Engineer: How does a binder grip greasy side chains when charged ones lie right beside them? That is the problem on this helix-turn-helix domain-containing protein from Micrococcaceae, and our binder is a nanobody.

The target sequence: MNAQPDLTPRTVSVPEAGRILGISQTKSYELAQRGEFPVRVLQIGRMKRVSISQLEAYLNGEEALHEGSAQATA

The starting nanobody: QVQLQESGGGLVQAGGSLRLSCAASGSDISNYIMGWYRQAPGKQRELVAAIFIEGVTLYANSVKGRFTISRDNAANTVYLQMNSLKPEDTAVYYCNVNPDDPERGGFDYWGQGTQVTVSS

Co-folded model of the target and the binder:
């Protein structure tokens, strides 16, 4: 772990994170609003964002915890 | 309608490098999340790398530090530079674009795949 560039935080929008997770835009916003989005949602001013490092961690470490939840492609 | 065509796969010795290309037509890729996925025989397809609309990149842990995704919007092409290849990287690699509205029938667009085989 030698990442030092915190001068430009790496975040993506909630629906972008949702697309990678296979969650629709509408459901992504709904889950984020209820605090139920699978990855931590950050409040930055009036915007909701998802940390790319947390999204990566989820995809790399949490994939096995969601057996049977891979119906995101439809 | 987006069409994707992968190239650059092949047979390579462990420790070697390959560069995959994914040329897109029919739409401007600068408006989409682009990704590389791979599928080894008998395994489910897995995300390898993604590049988001704003240019932020994401990688699977198994390839982080070895693979680099990049995008050339003028050429409407996305790349995957694969260095320090290992036998476990052997798979068919697919390029992918996520549409703006997956709820409208929700299909990602995929290329035909390009085989990467890493021999020990």
């Amino acid at each position: 772990m030698n990442a030092q560039p915190d001068l430009t935080p790496r975040t993506v929008s909630v629906p972008e994170a949702g697309r990678i997770l296979g969650i629709s835009q509408t459901k992504s916003y709904e889950l984020a609003q209820r605090g139920e989005f699978p990855v931590r949602v950050l409040q930055i001013g009036r915007m909701k964002r998802v940390s790319i490092s947390q999204l990566e961690a989820y995809l790399n470490g949490e994939e096995a915890l969601h057996e049977g939840s891979a119906q995101a492609t439809a | 309608q987006v069409q994707l065509q992968e190239s650059g796969g092949g047979l390579v010795q462990a420790g070697g490098s390959l560069r995959l290309s994914c040329a897109a037509s029919g739409s401007d890729i600068s408006n989409y999340i682009m990704g590389w996925y791979r599928q080894a025989p008998g395994k489910q397809r897995e995300l390898v790398a993604a590049i988001f609309i704003e240019g932020v990149t994401l990688y699977a842990n198994s390839v982080k530090g070895r693979f680099t995704i990049s995008r050339d919007n003028a050429a409407n092409t996305v790349y995957l530079q694969m260095n320090s290849l290992k036998p476990e990287d052997t798979a068919v690699y697919y390029c992918n674009v996520n549409p703006d509205d997956p709820e409208r029938g929700g299909f990602d667009y995929w290329g035909q795949g390009t085989q990467v085989t890493v021999s020990s």

Analyst: Every structure and binding verdict here comes from computation, with no experimental measurement behind it. Numbering runs sequentially along each chain, without an antibody scheme. Mutated residues always belong to the binder, and the residues they contact to the target.

Engineer: The first candidate has phenylalanine in place of Ile33, which packs against the target's Glu16, Arg19 and Ile20, and glutamine in place of Tyr59, whose backbone hydrogen-bonds to Glu56 and Asn60. Does it gain or lose affinity?

Analyst: It loses predicted affinity. No reliable binding arrangement emerges. A ring may be too bulky at 33, though either mutation could be responsible.

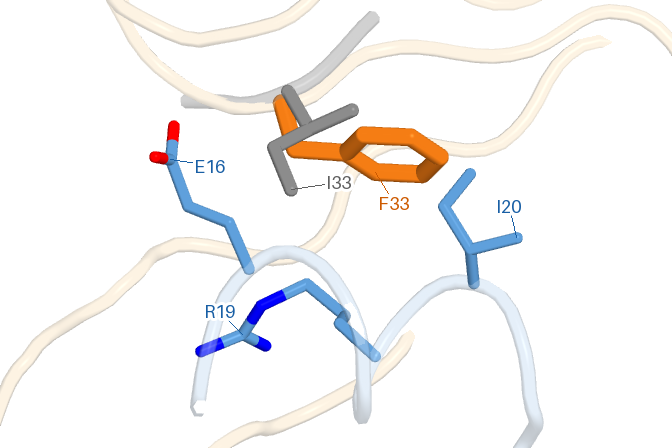
Phenylalanine in place of Ile33 near Glu16, Arg19 and Ile20, with the old side chain gray, the new orange and target residues blue. The close-ups each come from a single predicted structure, whose polar contacts are dashed; the text counts only contacts that most of the models share.

Engineer: Take arginine in place of Phe52, lysine in place of Ile53 and tyrosine in place of Leu58. Phe52 rests on the target's Val12, Glu16, Ile20 and Ile52; Ile53 grazes Glu16; Leu58 meets Ile52, Leu55, Glu56 and Leu59. Could this cost some grip?

Analyst: Yes, the modelled grip loosens, and placement becomes uncertain. Pushing a charge into a largely hydrophobic patch is one plausible cause.

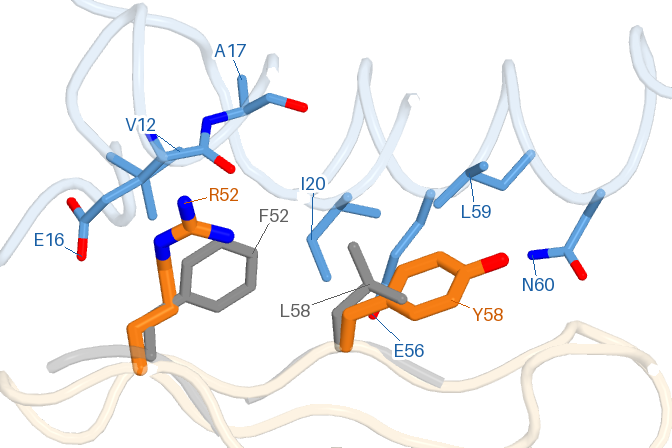
Arginine at 52 and tyrosine at 58, overlaid on the earlier pose near Val12, Ile20 and Leu59.

Engineer: Rate valine in place of that same Phe52, with tyrosine in place of Thr57, which only brushes the target's Ile52 and Glu56.

Analyst: Harmful, most likely, with no dependable docking predicted. Valine stays hydrophobic but may be too short to cover what the ring covers.

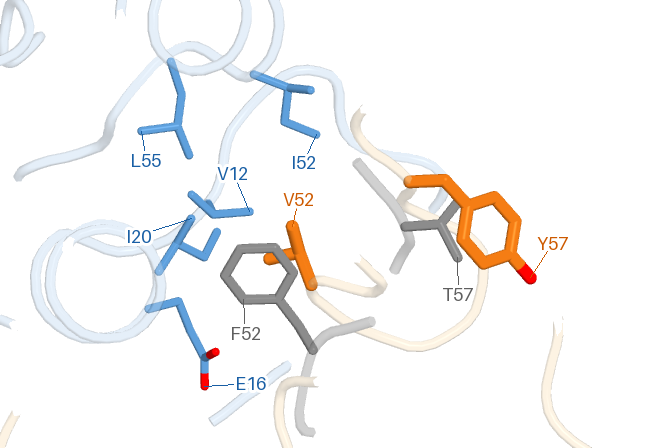
Valine at 52 and tyrosine at 57, with the target's Val12, Ile20 and Ile52.

Engineer: What happens to affinity with serine in place of Val56, which lies against the target's Arg10 and Ile52, and histidine in place of Leu58, on the Leu55 helix?

Analyst: It is predicted to fall, and the binder finds no convincing position. Both mutations make nonpolar contacts more polar, which probably suits the target's Ile52 poorly.

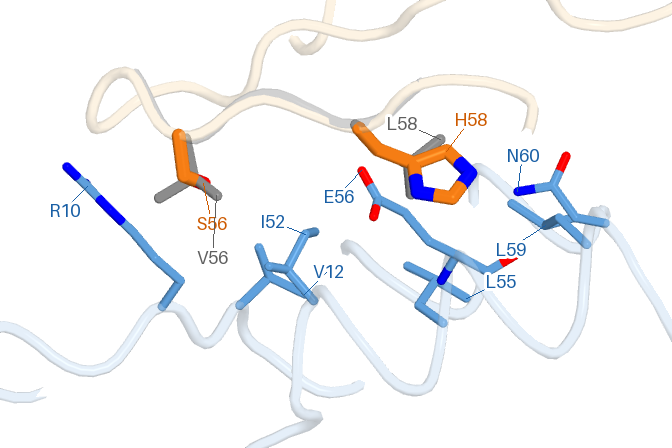
Serine at 56 and histidine at 58, overlaid on the earlier pose near Arg10, Ile52 and Leu55.

Engineer: In CDR3, Asn98 packs against the target's Arg19, and Pro99 hardly reaches it. Could phenylalanine in place of Asn98 and glycine in place of Pro99 weaken the hold?

Analyst: No, the predicted hold tightens, and this becomes the parent sequence. Phe98 covers both Arg19 and Ile20, while the Gly99 backbone hydrogen-bonds to Arg19. The binder's Asp101 also gains Ser24, though Val56 leaves Arg10. Added nonpolar surface and a freer backbone may both contribute.

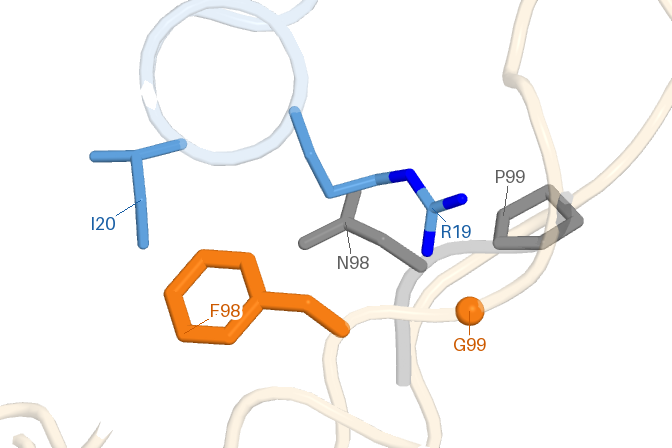
Phenylalanine at 98 and glycine at 99 beside the target's Arg19 and Ile20.

Engineer: How would you rate leucine in place of Ala50, which skims the target's Ile20, aspartate in place of Phe52 on the hydrophobic patch, and glutamine in place of Gly99, bonded to Arg19?

Analyst: Very harmful, by the prediction, leaving no trustworthy complex. Aspartate would put a negative charge among hydrocarbons and near Glu16, although the other mutations may share the blame.

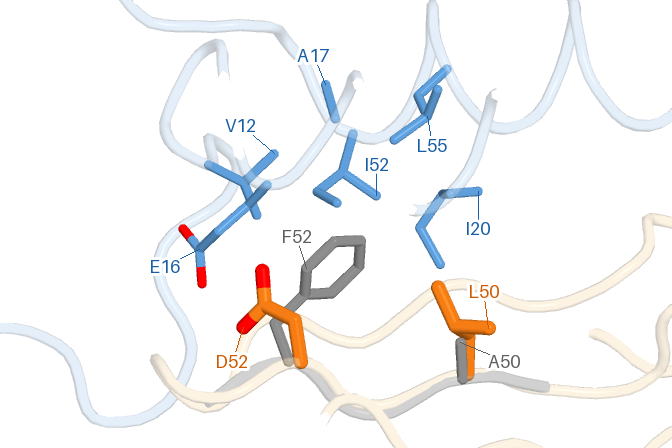
Aspartate at 52 and leucine at 50, overlaid on the earlier pose near Val12, Glu16 and Ile20.

Engineer: Consider leucine in place of Phe52, on that patch again, and phenylalanine in place of Tyr59, whose backbone now bonds only to the target's Glu56. Is affinity gained or lost?

Analyst: Lost, in the model. Leu52 keeps Val12 and Glu16 but gives up Ile20 and Ile52. The binder shifts, its Leu58 trading Leu59 for Ile20, and Phe59 adds a backbone bond to Asn60. I infer that leucine cannot span the patch.

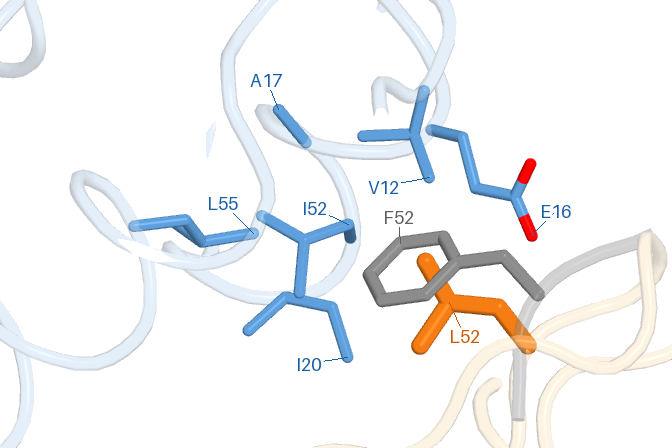
Leucine in place of Phe52, with the target's Val12, Glu16, Ile20 and Ile52.

Engineer: Ile33 touches the target's Glu16, Arg19 and Ile20, and Phe98 the last two. Could threonine in place of Ile33 and glutamate in place of Phe98 loosen the grip?

Analyst: No, the computed grip stays about as before, and the parent sequence is kept. Thr33 retains just a glancing contact with Ile20, but Glu98 forms a salt bridge with Arg19. CDR3 also exchanges Ser24 for Gln25 and Thr26. The new contacts may offset the lost packing.

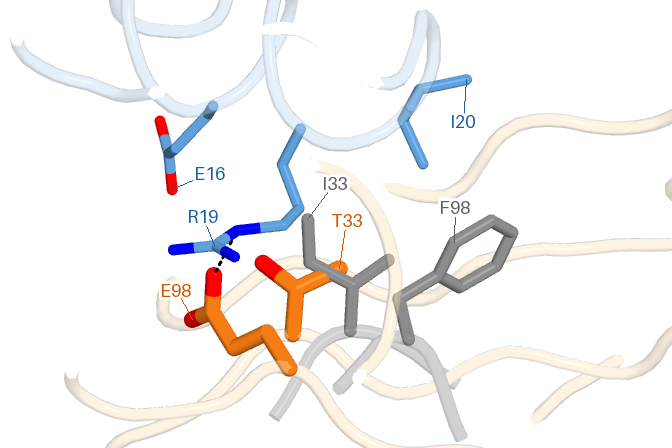
Glutamate at 98 and threonine at 33 near the target's Glu16, Arg19 and Ile20.

Engineer: Rate phenylalanine in place of Tyr59 together with aspartate in place of Gly99. The old residues bond through their backbones to the target's Glu56 and Arg19, respectively.

Analyst: Severely harmful, most likely; the prediction settles on no clear pose. Aspartate might seem a natural partner for Arg19, but this loop may need glycine's flexibility or small size.

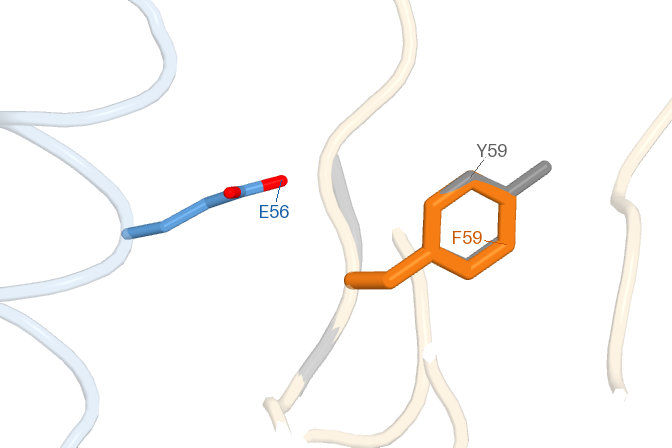
Phenylalanine in place of Tyr59, overlaid on the earlier pose beside the target's Glu56.

Engineer: How does affinity respond to histidine in place of Ile33, on the Arg19 helix, and arginine in place of Glu54, which pairs with the target's Arg49 but sits near its like-charged Glu16?

Analyst: Predicted affinity drops sharply, with no credible arrangement. Arginine could relieve repulsion from Glu16, but would break the salt bridge and face another positive charge. Histidine may also fit badly.

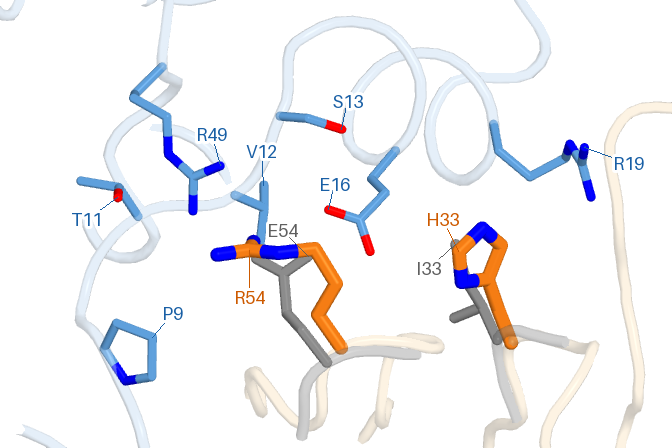
Arginine at 54 and histidine at 33, overlaid on the earlier pose near Glu16, Arg19 and Arg49.

Engineer: Could alanine in place of Phe52, over the hydrophobic patch, and threonine in place of Glu103, which hydrogen-bonds and packs with the target's Ser24, cost some grip?

Analyst: Yes, the expected grip loosens greatly, and the binding position is unresolved. A methyl group would presumably leave much of the patch uncovered.

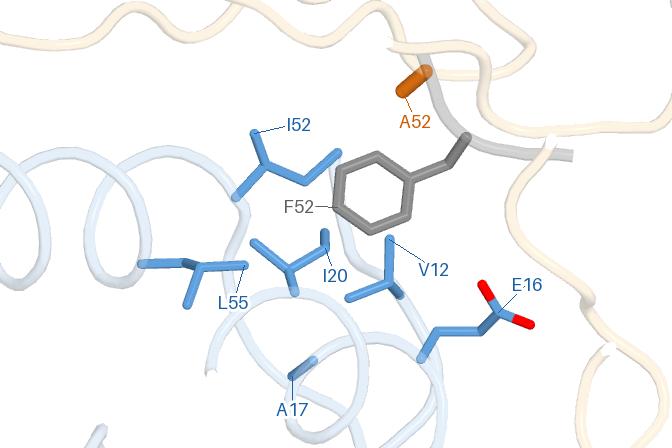
Alanine in place of Phe52, with the target's Val12, Ile20, Ile52 and Leu55.

Engineer: What is your rating for glutamine in place of Val56, now against the target's Val12 and Ile52, and phenylalanine in place of Tyr59, backbone-bonded to Glu56?

Analyst: Beneficial, according to the prediction, so both enter the parent sequence. Gln56 keeps the packing and adds a hydrogen bond to the backbone of Thr11, while Phe59 bonds to Glu56 and Asn60. Glutamine seems suited to this edge, with methylenes for packing and an amide that reaches the strand.

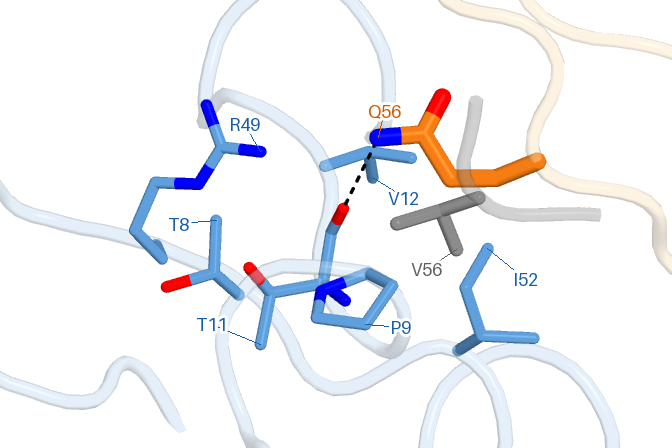
Glutamine in place of Val56, with the target's Thr11, Val12 and Ile52.

Engineer: Now take valine in place of Gln56, tyrosine in place of Phe59 and alanine in place of Gly99. Those residues hydrogen-bond to the target's Thr11, to Glu56 and Asn60, and to Arg19, respectively. Does affinity rise or fall?

Analyst: It falls steeply in the model. The bonds to Thr11, Asn60 and Arg19 disappear, and the binder's Phe98 comes off Arg19. Two mutations merely undo the last gain, so the size of the drop suggests that even a methyl at 99 is unwelcome.

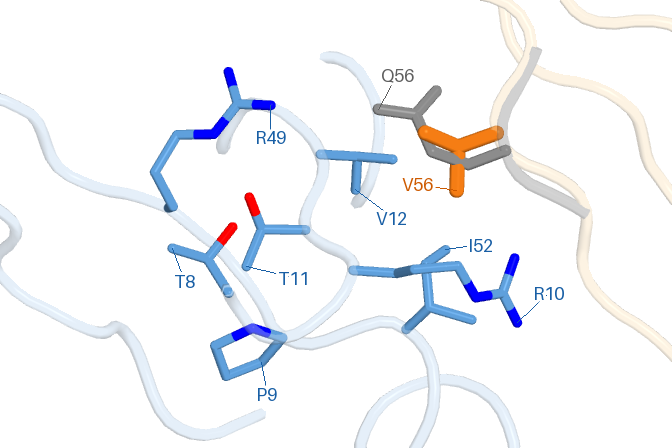
Valine in place of Gln56, near the target's Thr11, Val12 and Ile52.

Engineer: Leu58 packs against the target's Leu55, Glu56 and Leu59, Phe59 bonds to Glu56 and Asn60, and Glu103 to Ser24. Could valine in place of Leu58, leucine in place of Phe59 and leucine in place of Glu103 weaken binding?

Analyst: No, predicted binding strengthens, giving a new parent sequence. Val58 meets Ile52, Glu56 and Leu59, position 59 keeps its backbone bonds, and Leu103 has no lasting contact. The binder's Phe52 gains Leu55, Glu54 gains Pro9 and Gln56 gains Thr8. Perhaps the smaller valine lets CDR2 settle closer, though its effect isn't isolated.

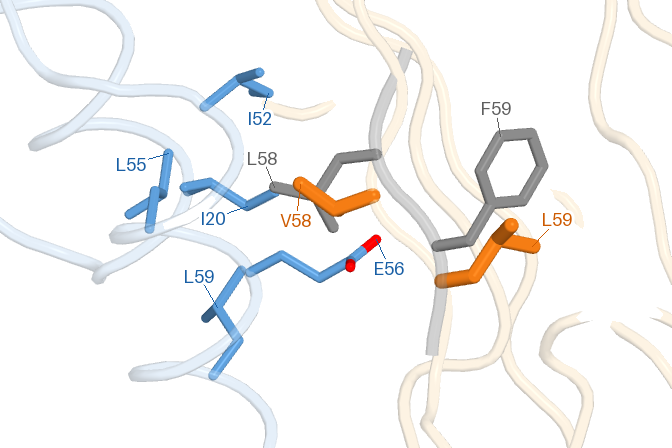
Valine at 58 and leucine at 59, with the target's Ile52, Glu56 and Leu59.

Engineer: Rate methionine in place of Ile53, which now rests on the target's Glu16, and serine in place of Thr57, which grazes Ile52 and Glu56.

Analyst: Probably harmful, as computed. Both positions keep their contacts, but neighboring residues lose the target's Pro9 and Thr8. The beta-branched originals may help hold CDR2 in shape.

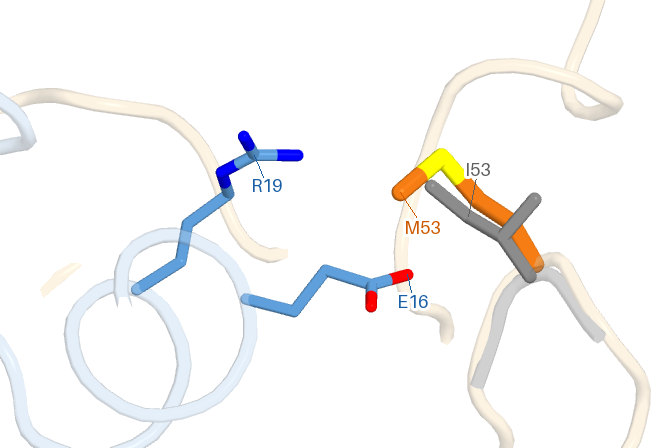
Methionine in place of Ile53, near the target's Glu16 and Arg19.

Engineer: Is affinity gained or lost with valine in place of Ile33, now on the target's Glu16 and Arg19, and leucine in place of Val58, on Ile52, Glu56 and Leu59?

Analyst: Much is predicted to be lost. Val33 no longer reaches Arg19, and Leu58 exchanges Ile52 for Leu55. Contacts with Pro9 and Glu62 go too, as does Gln56's with Val12. The longer leucine may prop CDR2 away.

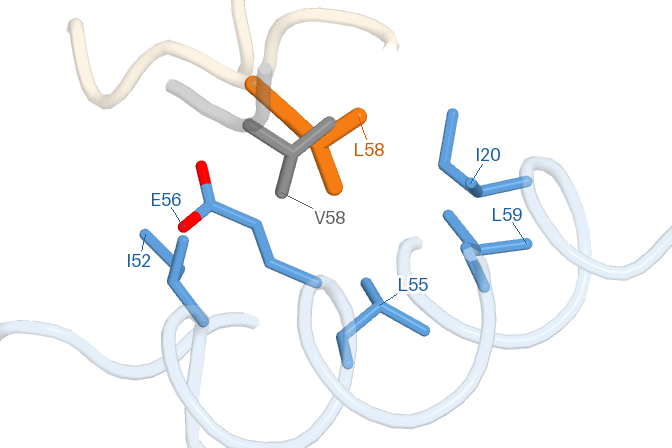
Leucine in place of Val58, with the target's Ile52, Leu55 and Leu59.

Engineer: Could isoleucine in place of Val58, at that same spot, and tryptophan in place of Asp100, which forms a salt bridge with the target's Arg19, cost grip?

Analyst: Yes, the modelled grip is far looser. Ile58 loses Leu59, Trp100 lies against Gln25 without the salt bridge, and the Pro9 and Thr8 contacts vanish. Extra bulk at 58 and the missing charge are both plausible causes.

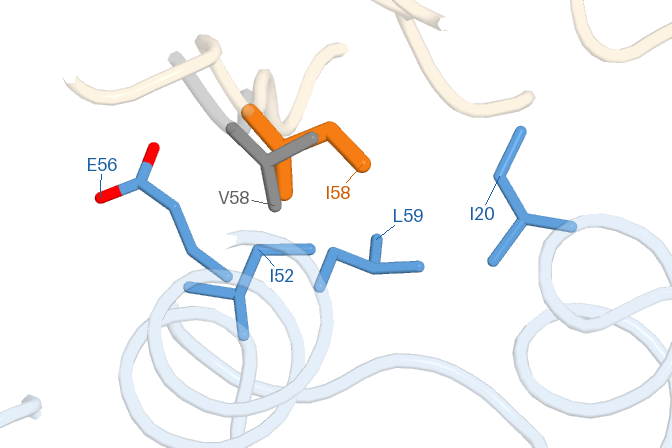
Isoleucine in place of Val58, with the target's Ile52, Glu56 and Leu59.

Engineer: Rate tyrosine in place of Glu54, asparagine in place of Gly99 and glutamate in place of Asp100. Glu54 meets the target's Pro9 and Arg49, Gly99 now only brushes Arg19, and Asp100 pairs with it.

Analyst: Strongly harmful, the prediction says. Tyr54 keeps Pro9 but loses the Arg49 bridge, and Asn99 grazes Glu16. Glu100 still pairs with Arg19 and adds Ser13, Pro15 and Glu16. However, the binder shifts, with Ile33 leaving Arg19 and Phe52 leaving Glu16. The new contacts apparently cannot repay those disrupted.

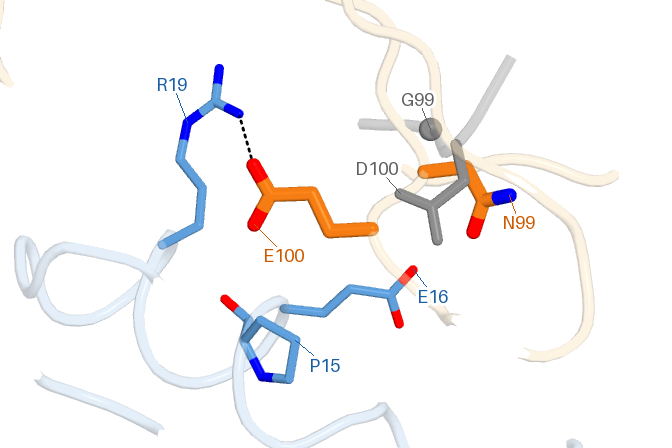
Glutamate at 100 and asparagine at 99, with the old binder overlaid on the new pose near Pro15, Glu16 and Arg19.

Engineer: Which candidate is best overall?

Analyst: The one carrying Gln56, Val58, Leu59, Phe98, Gly99 and Leu103. Its predicted binding is far better than the start's, with moderate confidence in the interface.

Its sequence: QVQLQESGGGLVQAGGSLRLSCAASGSDISNYIMGWYRQAPGKQRELVAAIFIEGQTVLANSVKGRFTISRDNAANTVYLQMNSLKPEDTAVYYCNVFGDDPLRGGFDYWGQGTQVTVSS

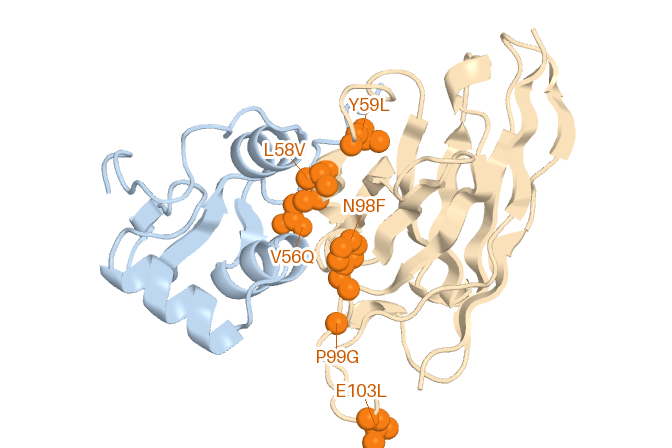
The whole final complex, target pale blue and binder pale orange, with side chains that differ from the start as orange spheres.

Engineer: So what does this target want from a binder?

Analyst: The predictions favor a hydrophobic center with polar partners around it. The binder's Phe52 spans the target's Val12, Ile20, Ile52 and Leu55, with a compact valine at 58 beside it. Ile33 and Phe98 pack along the Arg19 helix, although threonine and glutamate together do about as well there.

At the rim, they favor acids at 54 and 100 facing the target's Arg49 and Arg19, and glutamine at 56 reaching the Thr11 backbone. The binder's Asn61 and Lys64 hold Asn60 and Glu56. Position 59 bonds through its backbone and accepts tyrosine, phenylalanine or leucine.

They argue against shrinking or charging Phe52, enlarging Val58, putting a ring at 33, removing those acids or replacing Gly99. Since the mutations come in groups, these are recurring associations, and the warnings about Phe52 and Gly99 have the most support.